One tyrosine sits at the start of a helix on the DUF3168 domain-containing protein from Symbiobacterium, beside a sheet that carries more tyrosines and several acidic side chains. That surface is the site for our 93-residue minibinder. All structures and binding effects here are computed estimates, and only experiments could confirm them.

The target: MEIAVRAHLINDPAVQALVDTRIYPDVLPQGVVYPAIRYHRIDTPRVYTKGGYAGLSRPRLQIDCYATTYVAVRNLAAAVRAAMERYPGPAVCENEQDGYEETPDPPVYVRTLEFRIWHRE

The starting binder: MDYVEEIYLKLEKYEDSDDFEEDYRKVVEEVKGGKVSRRELKQIISDLFMLIIEMLRKGEKINKKLVKRLLKYMSDNNRKQLERVLKKHGVKV

Folding the sequences together gives this model.
């Protein structure tokens, strides 16, 4: 599922214009160039019916948008949200969190989007 | 001008508002040019959180009364973080 989402994001023109190929699983590389995206699968609950497993799961994917300016992180997150609205799963954004990380130099802004995705196995 | 910056500047007229939540909604709707959802209003609060942090980093003057009003509407995490950044920059709210 997350490999398909990464492919979807990296091929989206608006996202590509902002991060090029800088979309990474789990951990950002040392010395990463901003803006950049990190993604992580939080969970993958399965859907069951009275007849058993339905072959359908609902993974939750965390997508972290990083940038060194407020406007850049807002623009990147907006592009990611728009791209995910077109994801053929479908995907629904269920949460958004913001943060400011002072450890990097320069400090970075983070906008985290959490998506519930419908995935047929 | 960025629309979140425009909202901040327009909100300065309402730092002493009796019904800040309503005045906030009206300002947002004026800047966005139409009605806005509750989710969008919450999103813009988070945008204002980031804008205020960026203003503090740049040494720009902030409106202490307005920031005090906005803190009430922020998530617990964002409010605590902004309070920490304000203190770091010597700003009492």

The binder lays its third helix across the target's Y70 and the neighboring strands, with its fifth helix and N-terminal loop on the flanks. Each round makes one binder edit and compares it with the reference, the best design so far.

Q: Round 1 is D2->Q, in the binder's N-terminal loop. D2 forms a salt bridge with the target's R74. What does a neutral amide do here?

A: Predicted affinity decreases sharply. The complex no longer has a reliable pose, so new contacts cannot be read. Glutamine can hydrogen bond but has no charge, which suggests that the charge pairing matters.

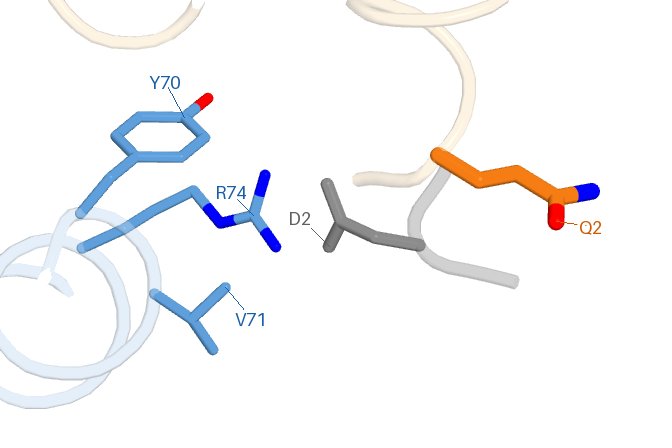
D2->Q near the target's Y70, V71 and R74, with the old side chain gray, the new one orange and target residues blue. Throughout, dashed lines are the polar contacts of just the one model drawn; the discussion ignores those that don't recur across predictions.

Q: In round 2, F49->Y adds a hydroxyl to a helix 3 ring that rests against the target's D98. What follows?

A: The edit is predicted to be harmless, with no real gain. Y49 only grazes the target's D98, G99 and Y100, and the hydroxyl seems to find no useful partner. We keep phenylalanine.

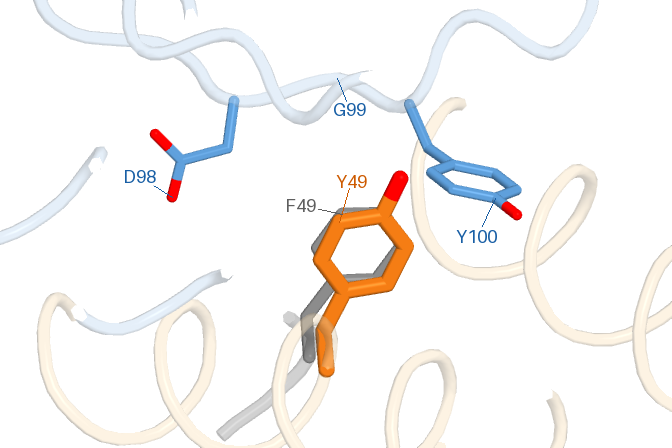
F49->Y beside the target's D98, G99 and Y100.

Q: Round 3 tries D47->I on helix 3, where the aspartate leans on the target's Y70 and forms a salt bridge with its R111. How does a hydrophobic side chain compare?

A: Predicted affinity is about unchanged. I47 lies against the target's Y70, R74 and R111, so this packing may make up for the lost bridge. The reference stays.

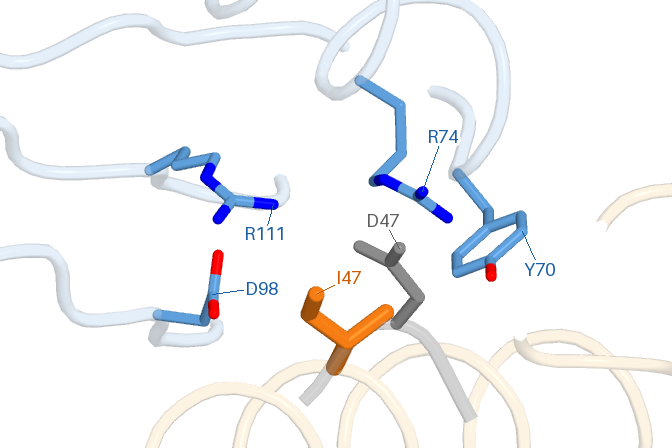
D47->I among the target's Y70, R74, D98 and R111.

Q: Round 4 swaps one positive residue for another with R57->K. This helix 3 arginine lies on the target's Y100 and hydrogen bonds to its Y109. Are the two interchangeable?

A: The lysine variant underperforms in silico. K57 still touches Y100 but loses the bond to Y109. Arginine's longer reach and broad guanidinium group probably offer something that charge alone does not.

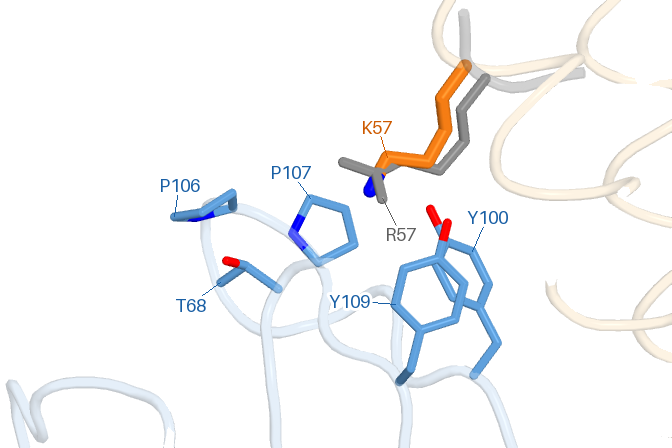
R57->K with the target's T68, Y100 and Y109.

Q: Round 5 makes M50->E in the middle of helix 3. The methionine nestles among the target's Y70, V73, D98 and Y109. What happens with an acid there?

A: The modelled interface deteriorates badly, and no dependable pose emerges. A likely cause is the cost of burying a charge in a largely hydrophobic pocket, next to the already negative D98.

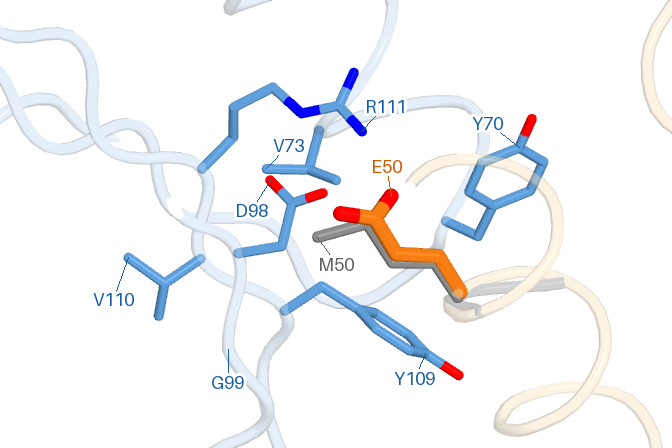
M50->E, laid onto the earlier design's pose, among the target's Y70, V73, D98 and Y109.

Q: For round 6, D2->Y puts an aromatic ring in place of the acid that pairs with the target's R74. How does it fare?

A: It is predicted to impair binding severely, leaving the binder's placement uncertain. Tyrosine can stack against arginine in principle, but like glutamine it lacks the negative charge this position appears to need.

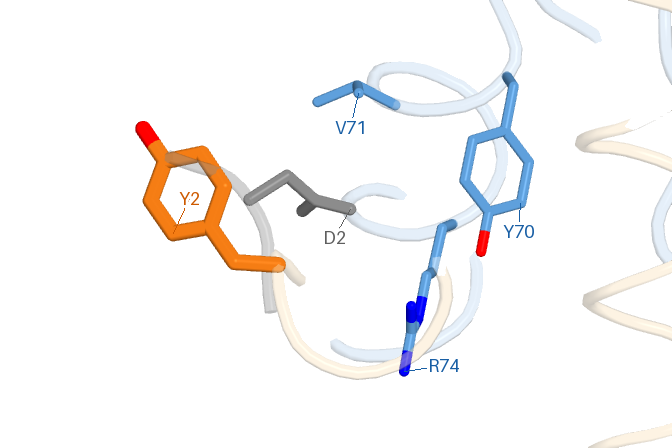
D2->Y near the target's Y70, V71 and R74.

Q: Round 7 is Q43->T, early in helix 3, where glutamine hydrogen bonds to the target's E96. What does a shorter polar residue do?

A: Predicted affinity decreases. T43 merely brushes the target's E96 and R111, and the hydrogen bond is gone. Threonine probably cannot span the gap.

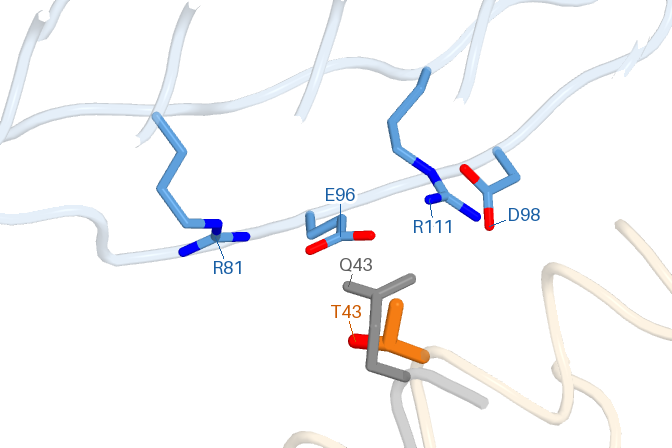
Q43->T with the target's E96, D98 and R111.

Q: Round 8 brings E54->L. This helix 3 glutamate hydrogen bonds to the target's Y109 and to the backbone of its Y70. How does leucine do between these tyrosines?

A: It underperforms in silico by a wide margin, with no trustworthy pose. Leucine cannot hydrogen bond through its side chain, so it would presumably leave those polar groups without their partner.

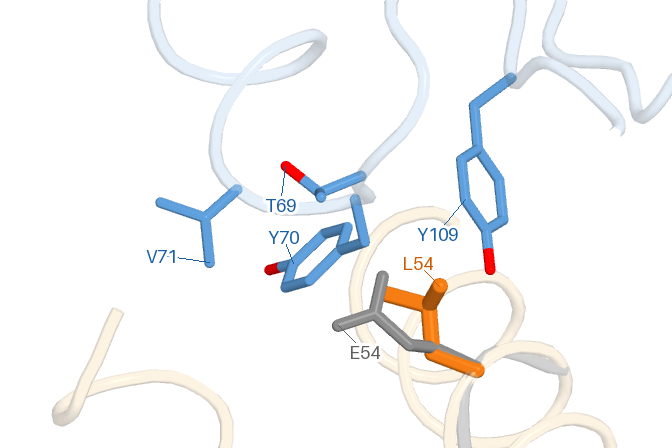
E54->L, laid onto the earlier design's pose, near the target's T69, Y70 and Y109.

Q: Round 9 tests E54->Y at the same link to the target's Y70 backbone and Y109. What about a ring with a hydroxyl?

A: This too is predicted to be very harmful, and the pose is unresolved. Neither replacement offers a carboxylate, which may be what the spot requires. Tyrosine's bulk could add to the trouble.

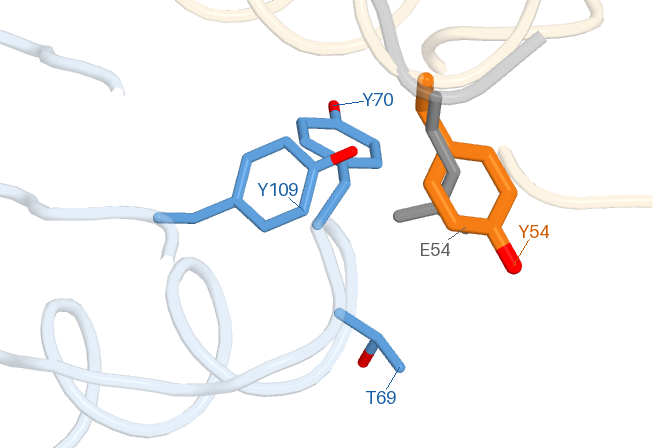
E54->Y beside the target's T69, Y70 and Y109.

Q: In round 10, M50->G removes the side chain that sits among the target's Y70, V73, D98 and Y109. What is the effect?

A: The modelled interface deteriorates, though less than with glutamate, and no convincing pose is found. Glycine would leave the pocket empty and may loosen the helix. Together, the two edits suggest a need for nonpolar bulk.

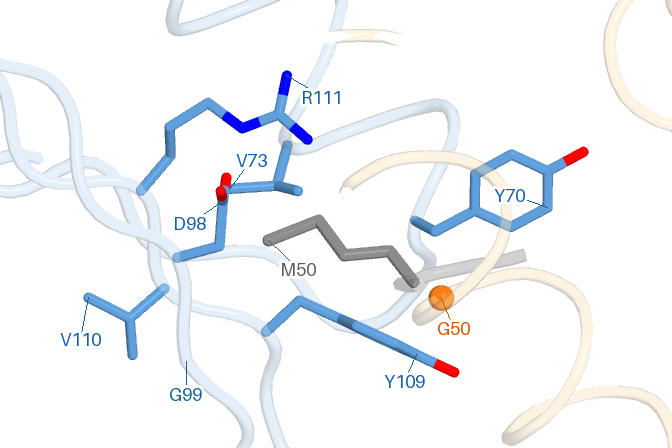
M50->G with the target's Y70, V73, D98 and Y109.

Q: Round 11 reverses a charge with D2->K, at the salt bridge to the target's R74. What comes of it?

A: Predicted affinity decreases steeply, and the binder has no settled placement. Lysine may repel R74, but the neutral replacements also fare very poorly, so losing the acid is the simplest shared explanation.

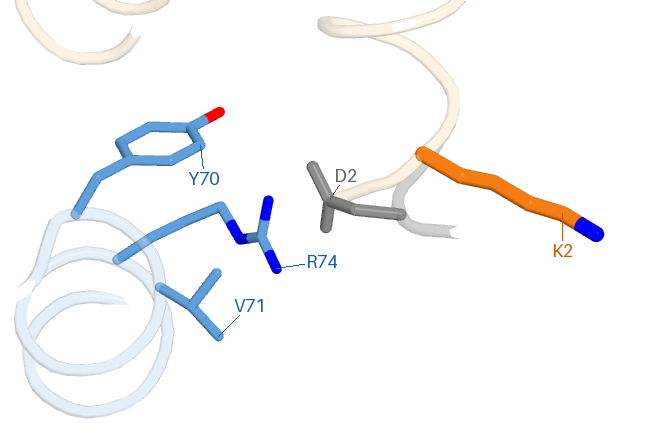
D2->K near the target's Y70, V71 and R74.

Q: Round 12 reverses another charge with E60->K, in the loop after helix 3. E60 has no lasting contact with the target. Does the swap register?

A: The edit is predicted to improve binding, and it becomes the new reference. K60 has no lasting contact either. Elsewhere, the binder's D2 gains a hydrogen bond to the target's Y70, R57 gains one to the target's T68 backbone, and D47 shifts its packing from Y70 to R74.

Contacts do not really explain the gain, since both new bonds also appear in round 2 to no benefit. Longer-range attraction to the acidic target surface is one possibility.

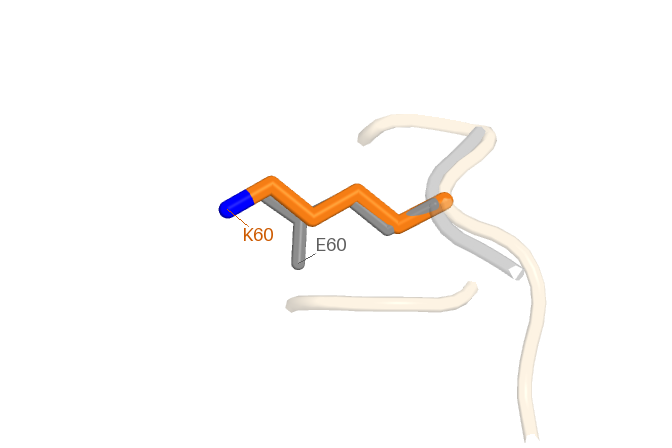
E60->K, with no target residue close enough to be drawn.

Q: Round 13 applies R57->N to the design carrying K60. Here the arginine hydrogen bonds to the target's T68 backbone. What does a small amide do?

A: It is predicted to be harmful. N57 bonds to the target's Y100 instead, the binder's E54 loses its bond to the target's Y109, and the binder's D47 sits close to the like-charged D98. As with lysine, a shorter side chain seems unable to replace arginine's reach.

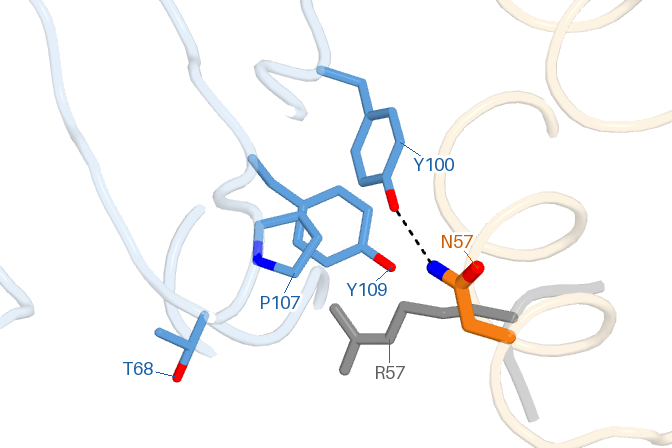
R57->N with the target's T68, Y100 and Y109.

Q: Round 14 is D47->H. In the reference, the aspartate touches the target's R74 and forms a salt bridge with its R111. How does an imidazole ring compare?

A: The modelled interface improves greatly, and H47 joins K60 in the reference. The histidine hydrogen bonds to the target's E96, D98 and R111 and packs against both acids. The binder's R39 and S46 also gain bonds to the target's strand backbone, at E94 and D98, although Q43 loses its bond to E96 and E54 its bond to Y70.

Histidine can both donate and accept hydrogen bonds, which plausibly suits this mixed-charge cluster. Isoleucine also removes the negative charge, on the starting design, without a gain, so that alone is unlikely to be the reason.

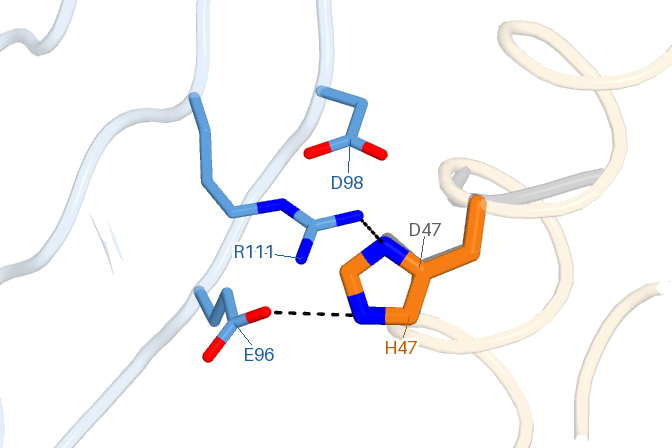
D47->H with the target's E96, D98 and R111, the old binder laid onto the new pose.

Q: Round 15 tries Q43->L. The glutamine now hydrogen bonds to the target's N95 and rests on its E96. What does a nonpolar residue of similar size do?

A: The variant underperforms in silico. L43 keeps the packing on E96 but not the bond to N95. Read alongside threonine, this suggests that the position needs both length and a polar tip.

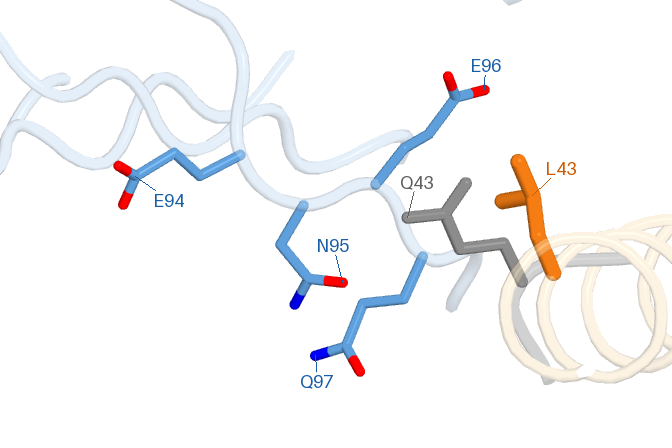
Q43->L along the target's E94, N95, E96 and Q97.

Q: Round 16 makes H47->T, replacing the ring that bonds to the target's E96, D98 and R111. How does a small hydroxyl side chain fare?

A: Predicted affinity decreases. T47 still bonds to D98 and R111 and touches the target's Y70, but it loses E96 and the packing on the acids. The binder's V85 also slips off the target's Y100. Threonine is probably too small to span the cluster.

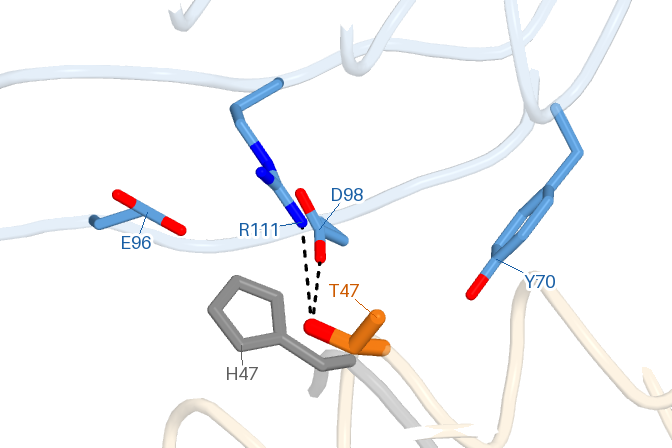
H47->T among the target's Y70, E96, D98 and R111.

The best design is the round 14 reference, carrying E60->K and D47->H. It far outperforms the start in silico, and its interface is modelled with confidence.

The final binder: MDYVEEIYLKLEKYEDSDDFEEDYRKVVEEVKGGKVSRRELKQIISHLFMLIIEMLRKGKKINKKLVKRLLKYMSDNNRKQLERVLKKHGVKV

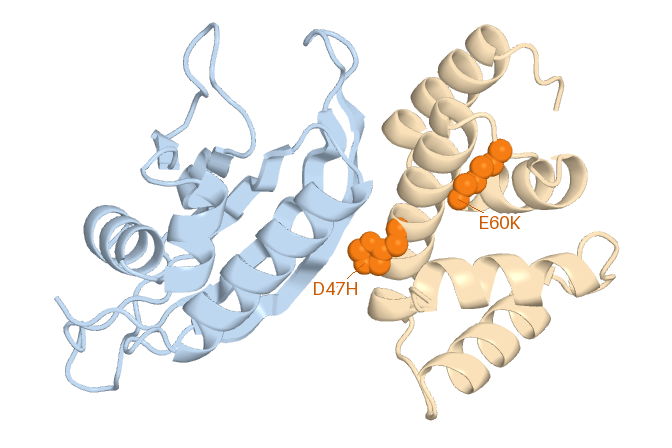
The final complex, with the target pale blue, the binder pale orange and the side chains that differ from the start as orange spheres.

So what does this target want? The predictions favor nonpolar bulk at binder position 50, where methionine fills the pocket by the target's Y70, V73 and Y109. Around it they favor aspartate at 2 for the target's R74, glutamate at 54 for its Y109, and arginine at 57 along its Y100 and Y109. On the target's polar strand, they prefer histidine at 47 to link E96, D98 and R111, and a long, polar glutamine at 43.

Lysine is preferred to glutamate at 60, for uncertain reasons, and either ring tested serves at 49. Helix 5 adds contacts with the target's Y100 and E102, though no edit probes it. The predictions argue against removing the acids at 2 and 54, charging or emptying the pocket at 50, shortening 43, 47 or 57, and giving up the polar tip at 43.